Sequence edits to a 72-residue minibinder

The target is the bifunctional inhibitor/plant lipid transfer protein/seed storage helical domain-containing protein from Fabeae.

Target sequence: MKNLSMILTFLVLFLLSMEKVHGFDCGAAETSLLSCKPFLIGQDNKPPTSCCLGVRFIESSAPTVEERRAACECLKRLANQISNFRDDLAASLPELCGVHLGYTISRHMDCNNIP

Starting binder sequence: NEIIIKFFIPQIKEIYRQKRKIKKLEREVEKESENGENPEDISAFLKILKKAQKELEKKLLLLLIFFIFFFN

Backbone model:
């Protein structure tokens, strides 16, 4: 039988390692969405394929509710950094790309109230 | 040990599911690079996807090491 204290120590270290690996990377999200900008400011009529692939990356990178909240906060921050950002275009983006995020993208979204 | 197995198996399955999703994205982004538009943005995105795969592999390796340690 293994020492209970040793087992608890490994479990604590394992859980801490899991949080380090599970964090949402906002810099990666920004890079993945670079091609979305002309659509989001109204210069293009539809998002390009590479933009939609970036939206899929965001959905794939946030499998837990905690990661989805972090993704939501990240997208809100990025949206507020873009001059001439159109909230109406951003709200349509997931549907146009065939991606379900569970929240509406805008500069004013409430990230505490998402599934 | 049954509790430990029930804890590790779902997490391993989720990592493999995420690896498949990221690999599919990588292939689709590689197709877009062949179309020639904005190669620097696409190259940066590919680098992000390859990094995500490496991080998932590290997480999987850690889970397997802990699983083997607790199972034995």
């Amino acid at each position: 039988m293994k020492n209970l204290s040793m087992i608890l120590t490994f479990l604590v270290l394992f859980l801490l390692s899991m949080e380090k690996v599970h964090g949402f990377d906002c810099g990666a999200a920004e890079t993945s969405l670079l091609s979305c900008k002309p659509f989001l400011i109204g210069q293009d009529n539809k998002p390009p394929t590479s933009c939609c692939l970036g939206v899929r990356f965001i959905e794939s990178s946030a499998p837990t509710v905690e990661e989805r909240r972090a993704a939501c906060e990240c997208l809100k921050r990025l949206a507020n950094q873009i001059s001439n950002f159109r909230d109406d275009l951003a709200a349509s983006l997931p549907e146009l790309c065939g991606v379900h995020l569970g929240y509406t993208i805008s500069r004013h979204m409430d990230c505490n109230n998402i599934p | 040990n049954e509790i430990i197995i029930k804890f590790f198996i779902p997490q391993i399955k989720e990592i493999y599911r995420q690896k498949r999703k990221i690999k599919k994205l990588e292939r689709e982004v590689e197709k877009e690079s062949e179309n020639g538009e904005n190669p620097e943005d696409i190259s940066a995105f590919l680098k992000i996807l390859k990094k995500a795969q490496k991080e998932l592999e590290k997480k999987l390796l850690l889970l397997l090491i802990f699983f083997i340690f607790f199972f034995n």

All structures, and all judgments of whether an edit strengthens, weakens or preserves binding, are computed rather than measured.

Step 1. Predicted affinity after Phe8Ile + Glu14Leu stands about level with that of the reference (the best design so far, here the starting binder). In the binder's first helix, Ile8 gains a contact with target Phe14, and Leu14 rests against target Pro63, which the glutamate only grazed. Binder Ile22 and Asp41 meanwhile lose target Phe57 and Leu34, respectively, perhaps offsetting the new nonpolar contacts. Neither edit is kept.

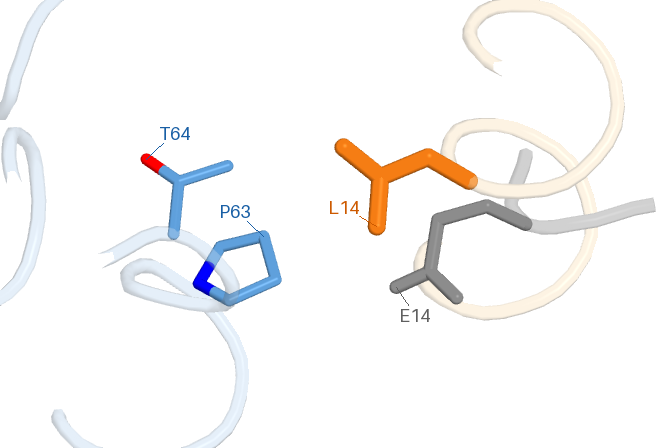
Glu14Leu beside target Pro63 and Thr64, with the old side chain gray, the new one orange and target residues blue. Each close-up shows one of several predicted models, with close polar atoms joined by dashes; a bond that most other predictions lack is treated as absent in the text.

Step 2. The Ile48Val + Phe70Ala variant is predicted to bind more tightly than the reference. In the second helix, the smaller Val48 still reaches target Ala28, Thr31 and Phe57, while Ala70 gives up the phenylalanine's contacts with target Ile7 and Leu11. The contacts do not explain the gain, though they suggest that the ring at position 70 is dispensable. This variant becomes the reference.

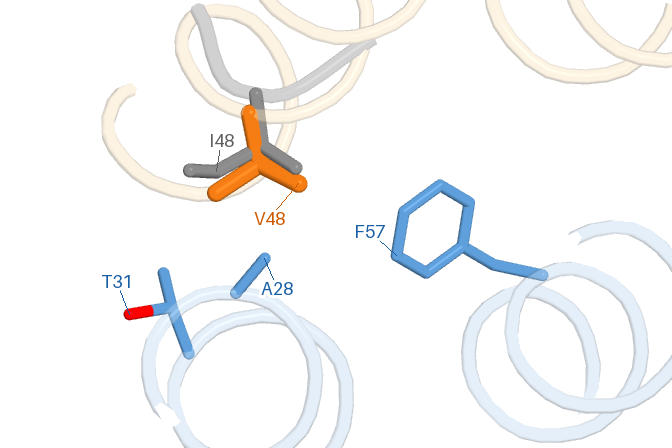
Ile48Val with target Ala28, Thr31 and Phe57.

Step 3. The modelled affinity of Phe8Leu + Phe69Met, set against the reference, comes out roughly even. Binder Phe8 touches target Phe14 in the current reference, whereas Leu8 has no stable partner, and binder Lys59 loses target Met18. Near the C-terminus, Met69 retains the contact with target Phe10, so a flexible nonpolar chain seems able to replace the ring. The reference is unchanged.

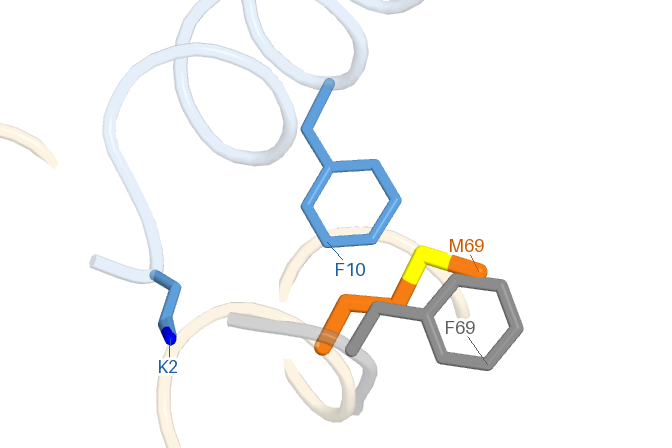
Phe69Met with target Lys2 and Phe10.

Step 4. After Ile42Tyr + Leu63Ile, the binder is predicted to bind more loosely. Tyr42 lies against target Ser50, which isoleucine hardly reached, but Ile63 loses the leucine's contacts with target Phe14 and Met18. The pose shifts, and binder Asp41 leaves target Leu34. Branching closer to the backbone may suit position 63 poorly, although the tyrosine could also be responsible. Both edits are dropped.

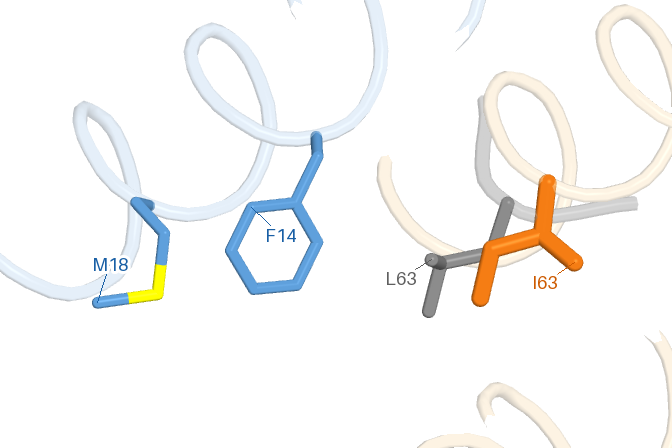
Leu63Ile with target Phe14 and Met18.

Step 5. Computed affinity after Gln11Glu + Asn38Tyr + Lys58Glu + Lys59Ala stands above that of the reference. Glu11 lies against target Met18, which glutamine only brushed, and hydrogen-bonds to target His22. In the binder's loop, where asparagine had no stable partner, Tyr38 meets target Ser35, Pro38 and Pro48 and hydrogen-bonds to target Asp44. The previously unengaged position 58 now forms a salt bridge with target Lys20, and position 59 trades target Met18 for Ser17 and Lys20. As the pose shifts, binder Ile15, Asp41 and Ile42 gain target Val21, Ser35 and Ser50, respectively. The wider interface and better charge pairing near target Lys20 plausibly help, but no edit can be credited alone. All four enter the reference.

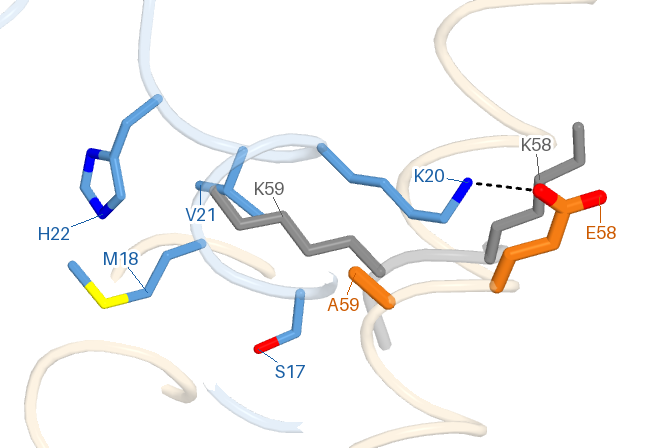
Lys58Glu and Lys59Ala with target Ser17, Met18, Lys20, Val21 and His22.

Step 6. The Glu11Ile + Phe45Thr variant is predicted to bind far less tightly than the reference, and it cannot be placed reliably on the target. Isoleucine cannot reproduce the hydrogen bond from Glu11 to target His22. Threonine is probably too small and polar to replace Phe45, whose ring lies among target Ser32, Leu53, Gly54 and Phe57. Either loss could matter, and the variant is discarded.

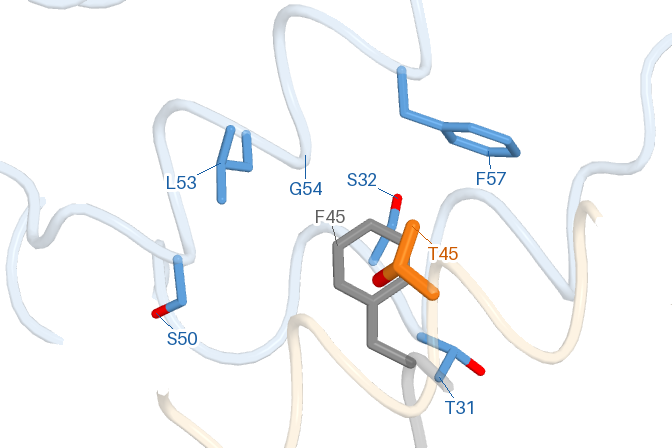
Phe45Thr with target Thr31, Ser32, Ser50, Leu53, Gly54 and Phe57.

Step 7. The expected affinity of Arg17Glu + Lys24Arg comes out about even with the reference. Binder Arg17 only skims target Ser60 and Pro63, and Glu17 makes no lasting contact. Lys24 sits near the like charge of target Arg56, while Arg24 has no stable partner. Elsewhere, binder Leu56 gains target Val21, but binder Lys21 loses target Ser60 and binder Glu58 and Ala59 loosen from target Lys20. Both edited positions appear peripheral, and the reference stays.

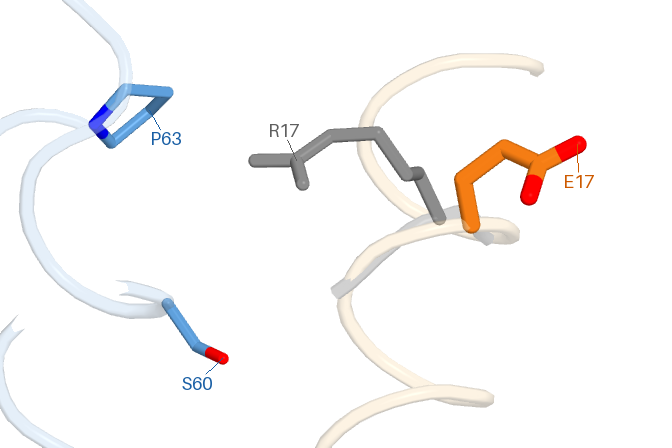
Arg17Glu with target Ser60 and Pro63.

Step 8. After Arg17Lys + Tyr38Asp, the binder is expected to bind more loosely. Lys17 gives up only marginal contacts, but Asp38 loses all of the tyrosine's, including the hydrogen bond to target Asp44. A short carboxylate offers little surface to the target's prolines and may be repelled by that aspartate. Binder Glu37 gains a hydrogen bond to target Ser50, while binder Glu28 loses its salt bridge with target Arg56, and binder Asp41 and Ile42 lose their serine contacts. The edits are not retained.

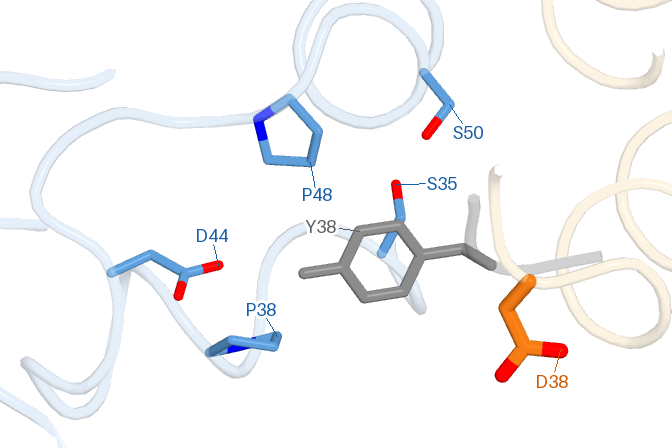
Tyr38Asp with target Ser35, Pro38, Asp44, Pro48 and Ser50.

Step 9. Predicted affinity after Leu25Asp + Phe45Asp stands far below that of the reference, with no dependable binding mode. Binder Leu25 normally lies against target Leu53, Arg56 and Phe57, sharing the two hydrophobic partners with binder Phe45. Covering this patch with carboxylates would strip them of water and sacrifice nonpolar packing, which probably explains the loss. Neither edit is kept.

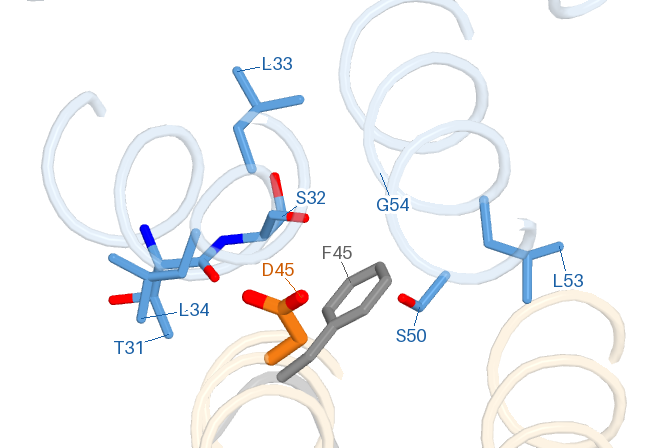
Phe45Asp, with the variant laid onto the earlier design's pose, beside target Thr31, Ser32, Leu33, Leu34, Ser50, Leu53 and Gly54.

Step 10. The Leu25Glu + Ala59Ser variant is modelled to bind much less tightly than the reference, again without a reliable pose. Ser59 adds only a hydroxyl where alanine meets target Ser17 and Lys20, so Glu25 is the likelier cause. Any attraction to target Arg56 apparently fails to repay the loss of leucine against target Leu53 and Phe57. The reference is retained.

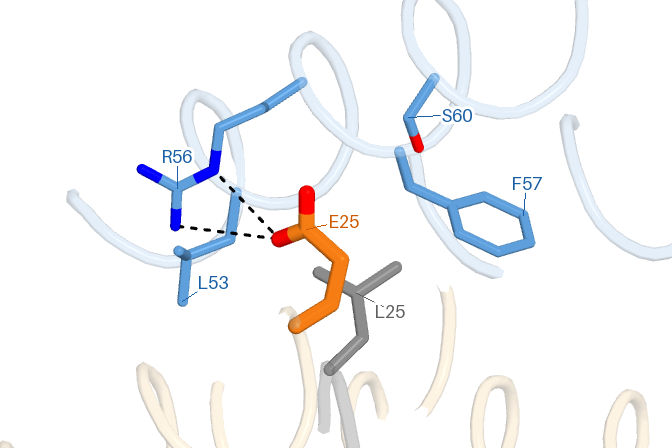
Leu25Glu with target Leu53, Arg56, Phe57 and Ser60.

Step 11. The computed affinity of Glu14Ala + Ile15Thr + Lys21Glu + Lys24Glu comes out roughly even with the reference. Ala14 sheds faint contacts with target Val21 and Pro63, Thr15 loses target Val21, and Glu21 only brushes target Ser60, which lysine lay against. Glu24 removes the like-charge pairing with target Arg56 but scarcely reaches it. Binder Gln18 gains a hydrogen bond to the backbone of target Ser60, while binder Glu58 and Ala59 let go of target Lys20. These changes may be minor or may cancel, and none is carried forward.

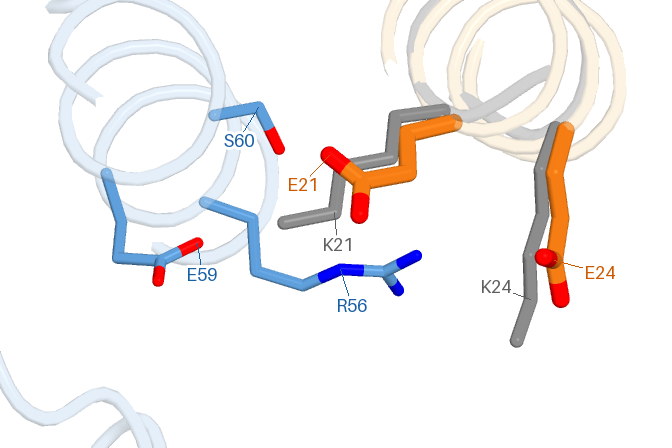
Lys21Glu and Lys24Glu with target Arg56, Glu59 and Ser60.

Step 12. After Leu25Tyr + Ile42Tyr, the binder is predicted to bind much more loosely. Tyr25 and Tyr42 add hydrogen bonds to the backbone of target Arg56 and Ser50, respectively. Tyr25 keeps target Arg56 and Phe57, but both it and binder Val29 lose target Leu53, which binder Glu32 now touches. The new hydrogen bonds seem not to compensate for poorer hydrophobic cover of that leucine. Tyr42 also featured in the decline at step 4 and may contribute. Both edits are dropped.

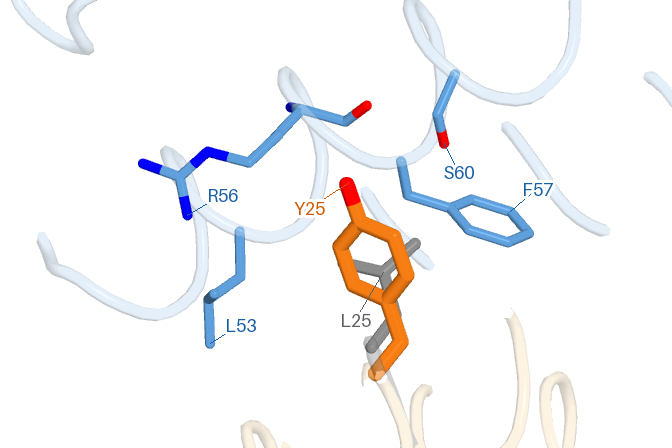
Leu25Tyr with target Leu53, Arg56, Phe57 and Ser60.

Step 13. Expected affinity after Ile15Val + Leu25Ile + Val29Ala + Asp41Glu stands far below that of the reference. Ile25 keeps target Arg56 and Phe57 but misses Leu53, which the shorter Ala29 hardly reaches either. Val15 loses target Val21, and position 41 moves from target Leu34 and Ser35 to a hydrogen bond with target Ser50. Binder Glu58 and Ala59 also lose target Lys20. Weaker packing around target Leu53 is again a plausible cause, though it is not isolated. The variant is set aside.

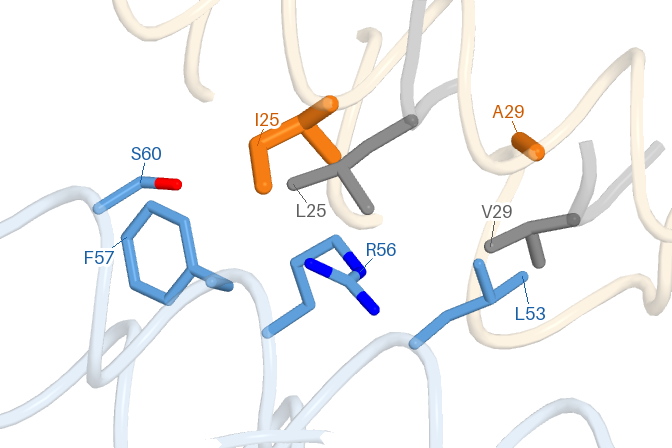
Leu25Ile and Val29Ala with target Leu53, Arg56, Phe57 and Ser60.

Step 14. The Arg17Lys + Phe66Gly variant is predicted to bind about as tightly as the reference. Lys17 again has no stable partner, and Gly66 exchanges the ring's contact with target Phe10 for a glancing one with target Leu13. Binder Phe8 picks up target Phe10 and binder Leu56 gains target Val21, perhaps compensating, while binder Lys21 loses target Ser60. That Arg17Lys is tolerated here points to Tyr38Asp as the costly edit in step 8. The reference is unchanged.

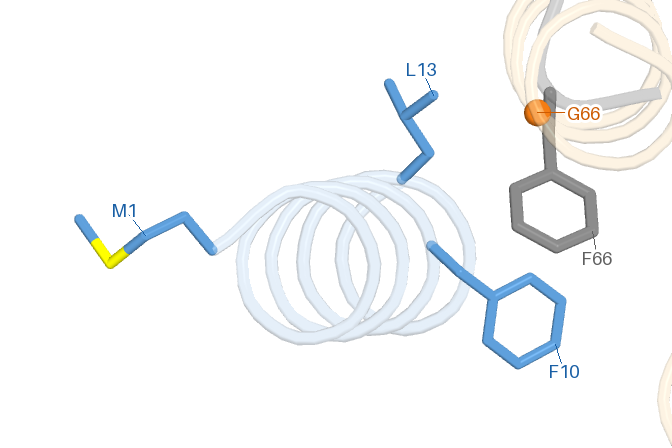
Phe66Gly with target Met1, Phe10 and Leu13.

Step 15. The modelled affinity of Asp41Glu + Ala52Lys, set against the reference, comes out ahead. Glu41 keeps the aspartate's contacts with target Leu34 and Ser35. Where alanine had no stable partner, the long Lys52 side chain hydrogen-bonds to the backbone of target Lys20. Binder Glu55 takes over contact with that lysine from Glu58 and Ala59, and the salt bridge is lost. Binder Arg17 gains a hydrogen bond to the backbone of target Ser60, and binder Ile15 reaches target Met18. The backbone bonds may underlie the gain, but the two edits cannot be separated. Both join the reference.

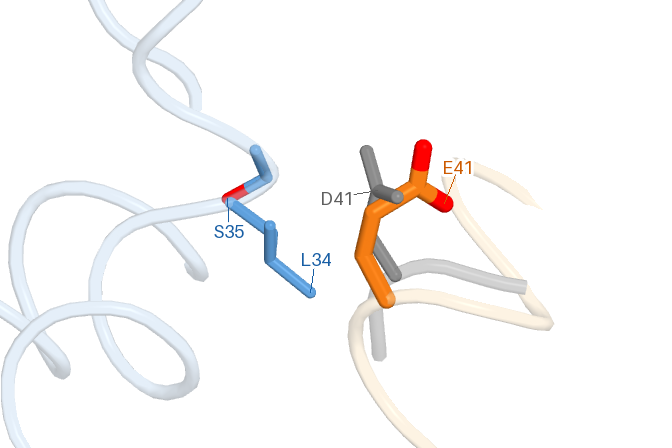
Asp41Glu with target Leu34 and Ser35.

Step 16. After Gln18His + Leu25Ile, the binder is expected to bind far more loosely, and its position on the target becomes uncertain. Binder Gln18 hydrogen-bonds to the backbone of target Val21 in the reference, a geometry that the stiffer histidine may not match. Ile25 recurs from step 13, suggesting that leucine's shape matters as well as its hydrophobicity against target Leu53 and Phe57. Neither edit is kept.

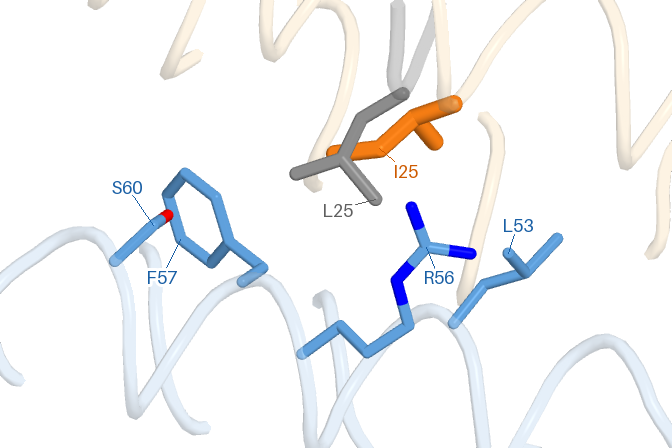
Leu25Ile, with the variant laid onto the earlier design's pose, beside target Leu53, Arg56, Phe57 and Ser60.

Step 17. Predicted affinity after Glu32Asp + Phe45Tyr + Ala59Leu + Leu62Arg stands far below that of the reference. The binder adopts a different pose, in which Tyr45 keeps target Phe57 but trades Ser32, Leu53 and Gly54 for Asp25 and Ala28. Position 32 leaves target Thr49 and Ser50 for Leu53 and a salt bridge with Arg56. Leu59 meets target Phe14, which alanine only grazed, while Arg62 loses the leucine's contacts with target Phe10, Leu13 and Phe14. A hydroxyl at position 45 and a charge at 62 may each disturb a nonpolar patch. The variant is discarded.

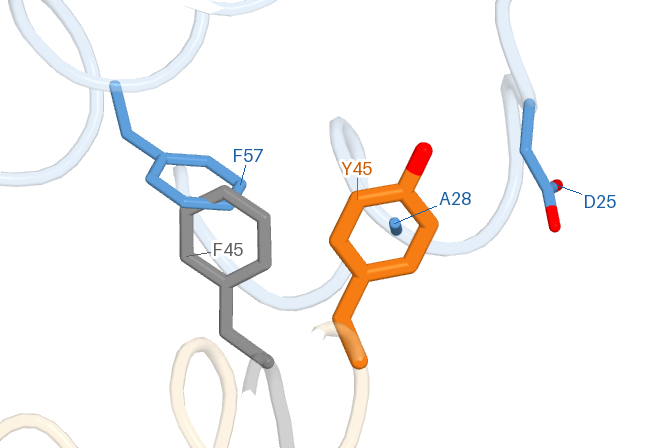
Phe45Tyr, with the old binder laid onto the new pose, beside target Asp25, Ala28 and Phe57.

The best design is the reference from step 15, carrying Gln11Glu + Asn38Tyr + Asp41Glu + Ile48Val + Ala52Lys + Lys58Glu + Lys59Ala + Phe70Ala. It is predicted to bind far better than the starting binder, with a confidently modelled interface.

Final binder sequence: NEIIIKFFIPEIKEIYRQKRKIKKLEREVEKESENGEYPEEISAFLKVLKKKQKELEEALLLLLIFFIFAFN

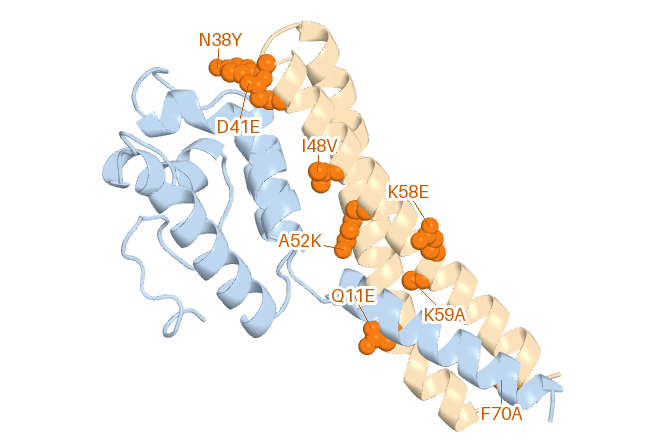
The final complex, with the target pale blue, the binder pale orange and side chains that differ from the start shown as orange spheres.

The predictions favor close nonpolar cover of target Leu53 and Phe57, centered on binder Leu25 and Phe45 and supported by Ile22, Val29, Val48 and Leu49. Every variant altering position 25 or 45 fares far worse, even with a similar side chain, although each also carries other edits. On the target's N-terminal helix, they favor keeping binder Leu62 and Leu63 against target Phe14, whereas the binder's rings at 8, 66, 69 and 70 appear individually replaceable.

Around these patches, the favored design has an aromatic hydrogen-bond donor, Tyr38, near target Pro48 and Asp44, and pairs binder Glu11 with target His22 and binder Glu28 with target Arg56. Long polar side chains at binder positions 17, 18 and 52 reach the target backbone. The predictions argue against charge at binder positions 25 and 45, an acid at 38, tyrosine at 42, and new hydrogen bonds gained at the cost of packing around target Leu53.